Engineer: What is the target, and where does the binder sit?

Analyst: It is the spore protease YyaC from Bacillota. The binder, a nanobody, sits against two helical stretches and their neighbouring loops.

Engineer: The target sequence is: MFFDTDVVGRTYFGDPLSSAHLGVTLASLPLKPHIDIVCVGTDRSTGDSLGPFIGSALVKRQKDGLLPPNVTVHGTIHEPVHALNLEKTVERINSENRESTIIAIDACLGRVKSIGYISVKRGPLHPGTGVSKQLPTVGHYHIIGVVNVAGFMEHVVLQNTRLSLVIQMADVITEALTMCLGNHLSEAEVAPGSYQNV

The starting nanobody, numbered sequentially rather than by an antibody scheme, is: QVQLQESGGGLVQPGGSLRLSCAASGLTSNWKFKSWYRQAPGKERELVATTFSGYDKAQYADSVKGRFTISRDNAKNTVSLQMNSLKPEDTAVYYCNLAGGMSVTPPEYWGQGTQVTVSS

Predicted starting complex, target first:
Amino acid sequence: MFFDTDVVGRTYFGDPLSSAHLGVTLASLPLKPHIDIVCVGTDRSTGDSLGPFIGSALVKRQKDGLLPPNVTVHGTIHEPVHALNLEKTVERINSENRESTIIAIDACLGRVKSIGYISVKRGPLHPGTGVSKQLPTVGHYHIIGVVNVAGFMEHVVLQNTRLSLVIQMADVITEALTMCLGNHLSEAEVAPGSYQNV
Amino acid sequence: QVQLQESGGGLVQPGGSLRLSCAASGLTSNWKFKSWYRQAPGKERELVATTFSGYDKAQYADSVKGRFTISRDNAKNTVSLQMNSLKPEDTAVYYCNLAGGMSVTPPEYWGQGTQVTVSS
Repeated sequence: MFFDTDVVGRTYFGDPLSSAHLGVTLASLPLKPHIDIVCVGTDRSTGDSLGPFIGSALVKRQKDGLLPPNVTVHGTIHEPVHALNLEKTVERINSENRESTIIAIDACLGRVKSIGYISVKRGPLHPGTGVSKQLPTVGHYHIIGVVNVAGFMEHVVLQNTRLSLVIQMADVITEALTMCLGNHLSEAEVAPGSYQNV
Repeated sequence: QVQLQESGGGLVQPGGSLRLSCAASGLTSNWKFKSWYRQAPGKERELVATTFSGYDKAQYADSVKGRFTISRDNAKNTVSLQMNSLKPEDTAVYYCNLAGGMSVTPPEYWGQGTQVTVSS
């Protein structure tokens, strides 16, 4: 695959429109009534922590009423989804026998000019960029953030990835998901059947 | 059947103004995002302005901020883009887009586009 024809949308984290652009991009997908968000990563290196930061932020937003209960978040700083538990996590989601869209989120390494870019892509995430390829694929769609350069000594590169970049990218993705999936209106403004306030 | 029809495009001199309109016939659903995109020759389609449901303010690309204003008129079921202080760089086909978010079918609609040409 020399072309990535699965890209639905792409933005640079530093663009002031970045979160809104990703939010519109996500909203253009045929999302089912339940959303499972699978944030892949660990806190063992800054380069692998993108997913866990997003997952922890989304859980907090849901507790704060900004995300509805039909959004289920998997993978946080405290309870990460990583190589050792990914298959079990996927099995648990599938066993619930509900109509859901699974959106996987992970960091990756890429070309220097791609660092800081965030893409929404069709199809499953293939975890194992920088790790073993024996992991199951995850999701109907995925969000990937390029956190550093691919190539030689990738485990060292992940360990030395700037935390400030990861946090800023996580903030952009968290806000985009909140815009797309969240409850932005007070109950006083959302009347049953009102189409003009959504 | 939902149909999006853009209007208001045309030829204008630099510094001039245009108002684009997007009328959605047959549309009764609440769409999470209402947006304008543009595509200049040889370039990718880019998000210009978007408004989404709730209290949040409209958001704009840096290249148009302060010059363009997105608005909606619920009584007329329209979304509009007021374009002031137009520059030759604004020359493009402008597209209206609705994106629904969760549980909306179909999840998005595109208009057919309206040409805006800024030339002396």

Analyst: Each candidate is compared with the best design so far, the template. All structures and outcomes here are computed, with scoring at the interface, and none is measured.

Engineer: In the binder's CDR2, Tyr55 lies against target Leu185 and hydrogen-bonds to Ser186. What does Tyr55 to Phe do?

Analyst: It scores about level with the template, so Tyr stays. Phe makes no lasting contact, suggesting those interactions add little in this pose.

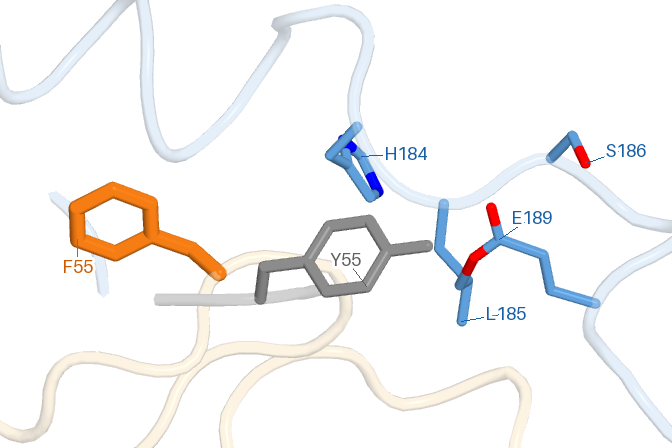
Tyr55 to Phe near target Leu185 and Ser186, with the old side chain gray, the new one orange and target residues blue. Only one of the repeated predictions is pictured each time, with dashes for its possible hydrogen bonds; the text goes by what most predictions agree on, which may be fewer bonds.

Engineer: What about Gln59 to Tyr with Pro107 to Leu? Gln59 in CDR2 touches target Ala20, and Pro107 in CDR3 rests on target Ser28, Leu29 and Pro30.

Analyst: That candidate is a far poorer predicted binder. Tyr59 adds target Leu17, but Leu107 loses proline's contacts, and the pose shifts. Either edit could be responsible.

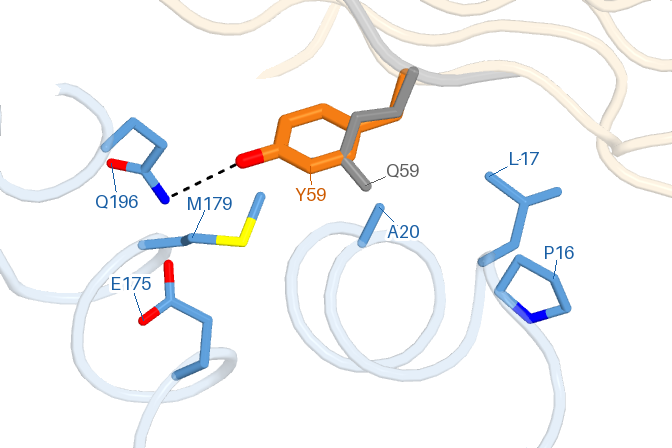
Gln59 to Tyr near target Leu17 and Ala20.

Engineer: Asn30 in CDR1 grazes target Gln196, and Glu108 in CDR3 meets target Ser28. How do Asn30 to Leu and Glu108 to Arg fare?

Analyst: Together they score far below the template. Leu30 has no stable partner, while Arg108 still meets Ser28. The charge reversal may matter, but the contacts don't explain the drop.

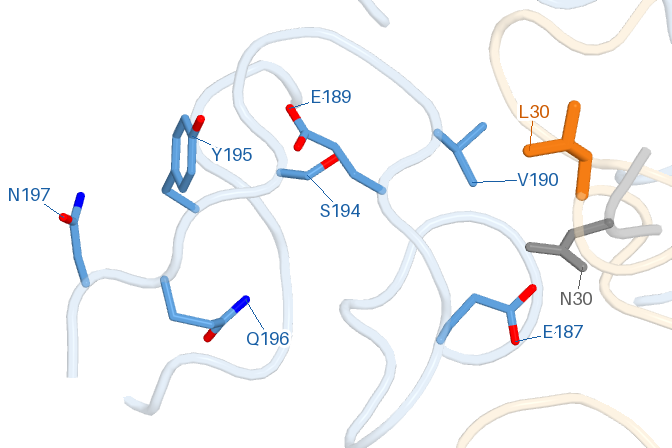
Asn30 to Leu near target Tyr195, Gln196 and Asn197.

Engineer: And Asn30 to Ser alone, from that same light contact?

Analyst: The score is essentially unchanged, and Asn stays. Ser30 brushes target His184 in a shifted pose, and new hydrogen bonds elsewhere bring no net gain.

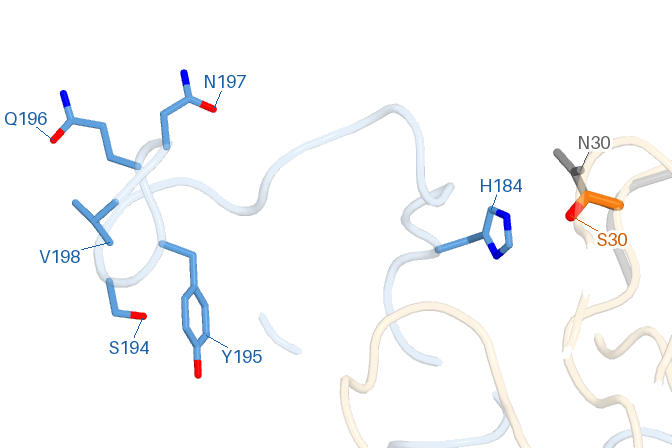
Asn30 to Ser near target His184 and Gln196.

Engineer: Take Ser53 to Tyr with Ala99 to Ile. Ser53 in CDR2 skims target His184 and Leu185, while Ala99 in CDR3 sits against target Ala27 and Ser28.

Analyst: This is expected to be a much weaker binder. Tyr53 meets target Asn183, Ile99 only grazes target Val24 and Ala27, and binder Lys32 and Phe33 lose contacts as the pose moves. Added bulk may spoil the fit at either position.

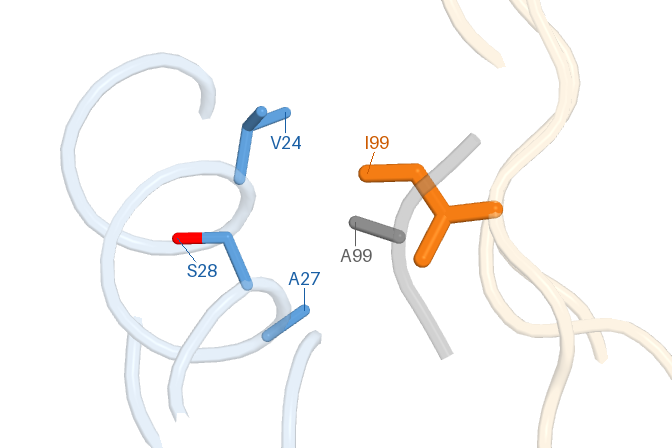
Ala99 to Ile near target Val24, Ala27 and Ser28.

Engineer: Phe33 in CDR1 touches target Gly23, Val24, Ala27, Met179 and Cys180. What happens with Phe33 to Leu?

Analyst: It is far inferior by the score, and the binder cannot be placed reliably. The flat ring probably bridges the two helices in a way the smaller, branched leucine cannot.

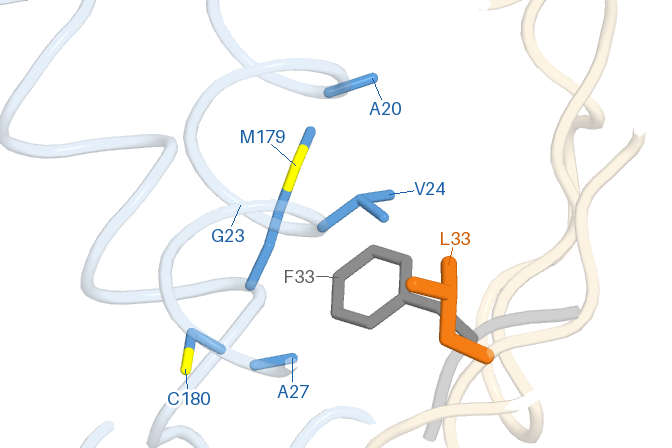
Phe33 to Leu, laid onto the template's pose, near target Val24, Ala27 and Met179.

Engineer: Back to binder Pro107, on target Ser28 through Pro30. What about Pro107 to Trp?

Analyst: It scores far below the template. Trp keeps Leu29 and Pro30, but the pose shifts and binder Ser103 loses its backbone hydrogen bond to target Leu31. Proline's compact, rigid ring may hold CDR3 in shape.

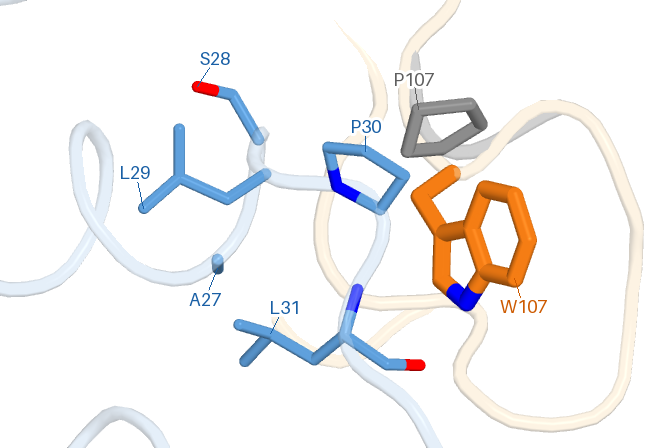
Pro107 to Trp near target Ser28, Leu29 and Pro30.

Engineer: And Pro107 to Val at that patch, with Ser29 to Asn at a CDR1 position lacking a steady contact?

Analyst: That is a poorer predicted binder. Asn29 stays unengaged, Val107 retains only target Pro30, and the pose moves. This fits a preference for proline, though the two edits aren't separated.

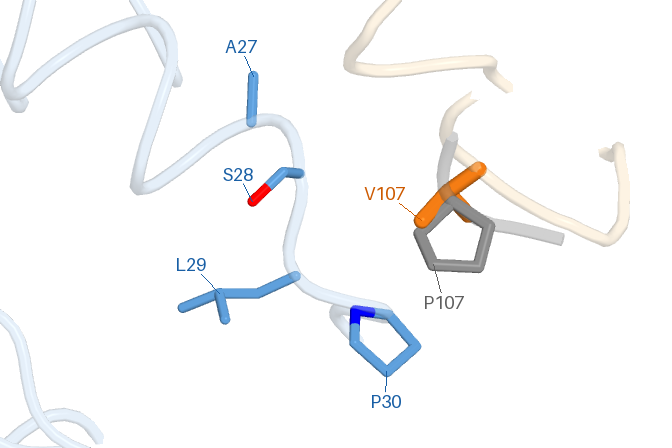
Pro107 to Val near target Ser28, Leu29 and Pro30.

Engineer: Phe52 in CDR2 leans on target Met179, and Thr105 in CDR3 has no regular partner. What of Phe52 to His with Thr105 to Leu?

Analyst: The candidate is a better predicted binder and becomes the template, with both edits. His52 still leans on Met179 and also hydrogen-bonds to its backbone, while Leu105 remains free. The pose shifts, and binder Tyr55 now reaches target Glu175 and Met179. Histidine's polar ring is a plausible cause, but Leu105 could contribute.

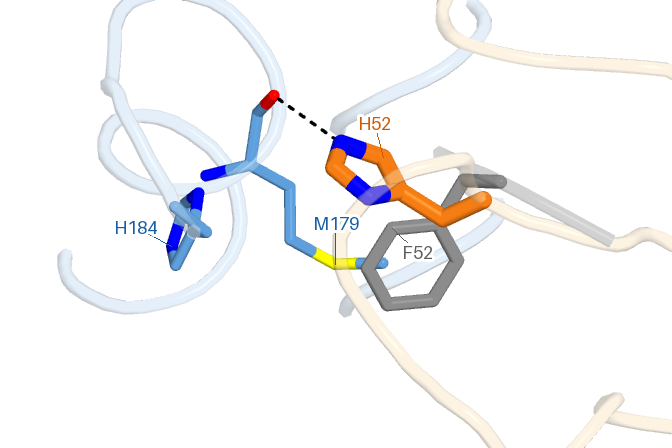
Phe52 to His near target Met179 and His184.

Engineer: In CDR1, Lys32 now hydrogen-bonds to the backbone of target Cys180, and Ser35 brushes target Val24. How about Lys32 to Arg with Ser35 to Pro?

Analyst: It is expected to bind much more weakly, and no dependable pose emerges. Proline could disrupt the binder's strand, or arginine could fit badly; the cause is unresolved.

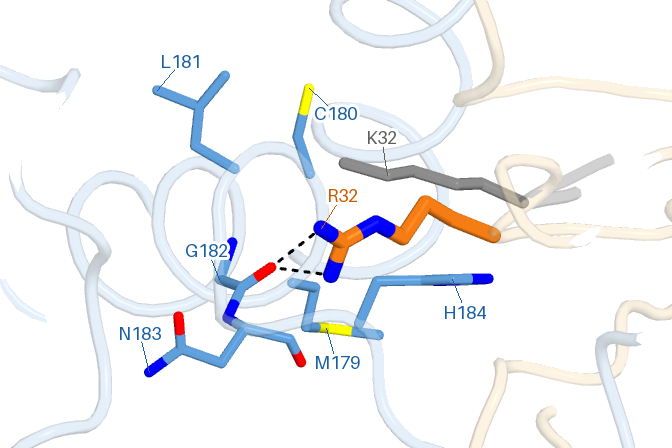
Lys32 to Arg near target Cys180 and Gly182.

Engineer: Binder His52 has both packing and a hydrogen bond with target Met179. What does His52 to Ser do?

Analyst: It scores below the template. Ser keeps the bond but loses the packing, and binder Lys32 lets go of target Cys180. Since Phe offers only packing and Ser only the bond, His probably benefits from supplying both.

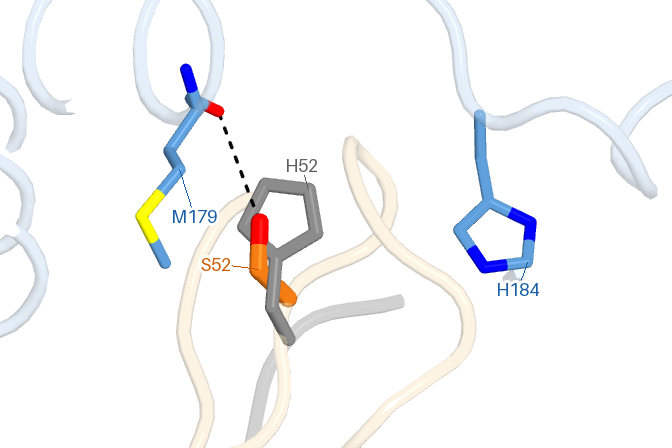
His52 to Ser near target Met179 and His184.

Engineer: Binder Gln59 still touches target Ala20. What about Gln59 to Ile?

Analyst: That is a far poorer predicted binder. Ile keeps Ala20 and adds target Leu17, as Tyr did, and the pose shifts. The contacts don't account for the loss.

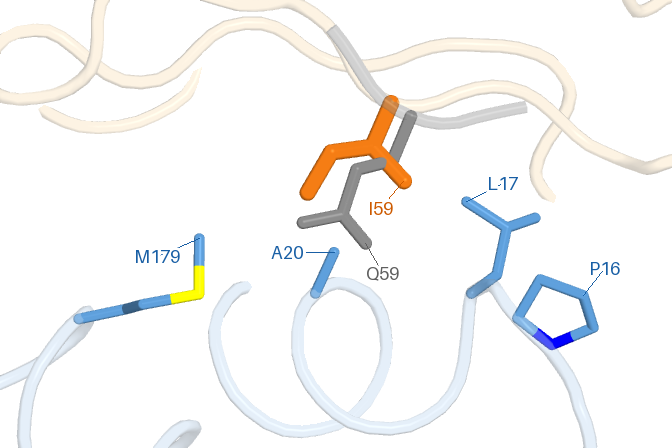
Gln59 to Ile near target Leu17 and Ala20.

Engineer: And Glu108 to Gly, where the binder's glutamate lies against target Ser28?

Analyst: It is superior by the score and becomes the template. Gly108 hardly reaches Ser28, but the binder resettles: framework Tyr37 hydrogen-bonds to target His21 and packs against it and Val24, while binder Gln59 and Asp62 lose contacts. Removing a long side chain may give the room or flexibility for this move.

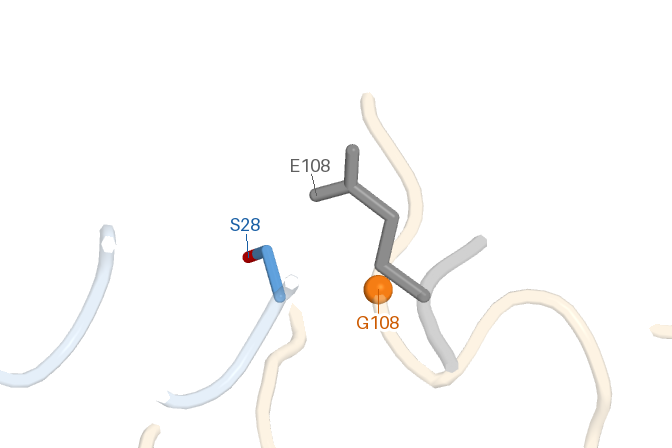
Glu108 to Gly beside target Ser28.

Engineer: Binder Ser53 now skims target Leu185 and Ser186, and Gly108 grazes target Ser28. What follows from Ser53 to Leu with Gly108 to Arg?

Analyst: The pair is expected to give a weaker binder. Leu53 finds no lasting partner, while Arg108 presses on Ser28 and comes near target Arg122. Charge repulsion or restored bulk may hurt, though Leu53 cannot be excluded.

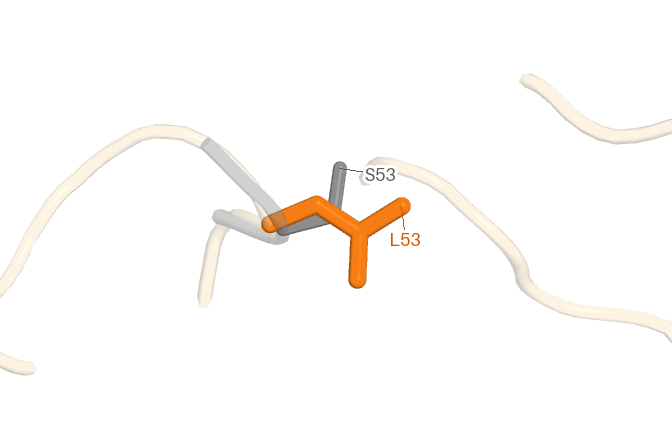
Ser53 to Leu, with no target residue close enough to draw.

Engineer: Asp56 in CDR2 makes no consistent contact. How does Asp56 to Pro fare?

Analyst: It scores about the same, so Asp stays. Pro56 is also unengaged, which probably explains the tolerance.

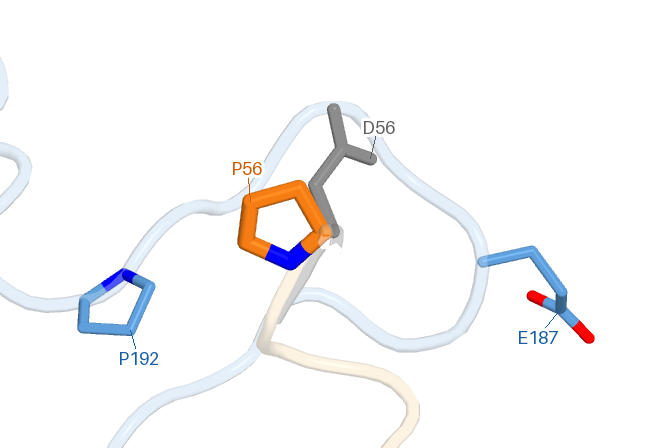
Asp56 to Pro near target Glu187 and Pro192.

Engineer: Which design comes out best overall?

Analyst: The one carrying Phe52 to His, Thr105 to Leu and Glu108 to Gly. It is a far better predicted binder than the start, with a confidently modelled interface.

Its sequence is: QVQLQESGGGLVQPGGSLRLSCAASGLTSNWKFKSWYRQAPGKERELVATTHSGYDKAQYADSVKGRFTISRDNAKNTVSLQMNSLKPEDTAVYYCNLAGGMSVLPPGYWGQGTQVTVSS

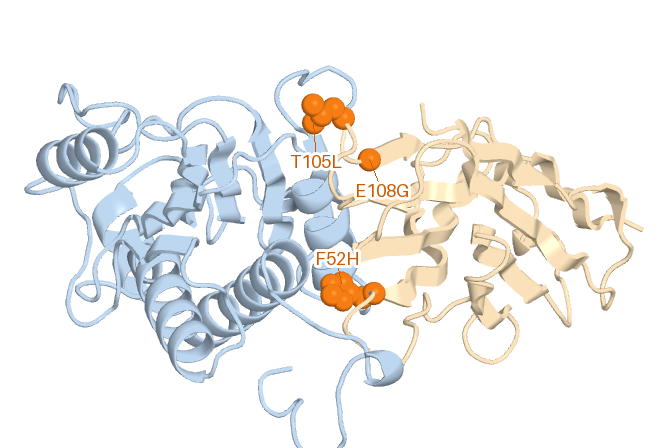
The final complex, with the target pale blue, the binder pale orange and side chains that differ from the start as orange spheres.

Engineer: So what does this target want from a binder?

Analyst: The predictions favor an aromatic Phe33 spanning both target helices, a His52 that both packs against and hydrogen-bonds to target Met179, a compact Pro107 on target Ser28 through Pro30, and glycine at binder position 108.

Around these, binder Tyr37 and Leu47 cover the region of target His21, and the binder's small Ala99 fits against target Val24 and Ala27. Binder Lys32, Tyr55 and Gly100 hydrogen-bond to target Cys180, Glu175 and Ala27, respectively.

The predictions disfavor leucine at binder position 33, serine at 52, isoleucine at 59 and replacing Pro107. Arginine at 32 or 108, proline at 35 and bulk at 53 or 99 are also suspect, though seen only in paired edits. Extra hydrophobic contact alone does not ensure a better predicted binder.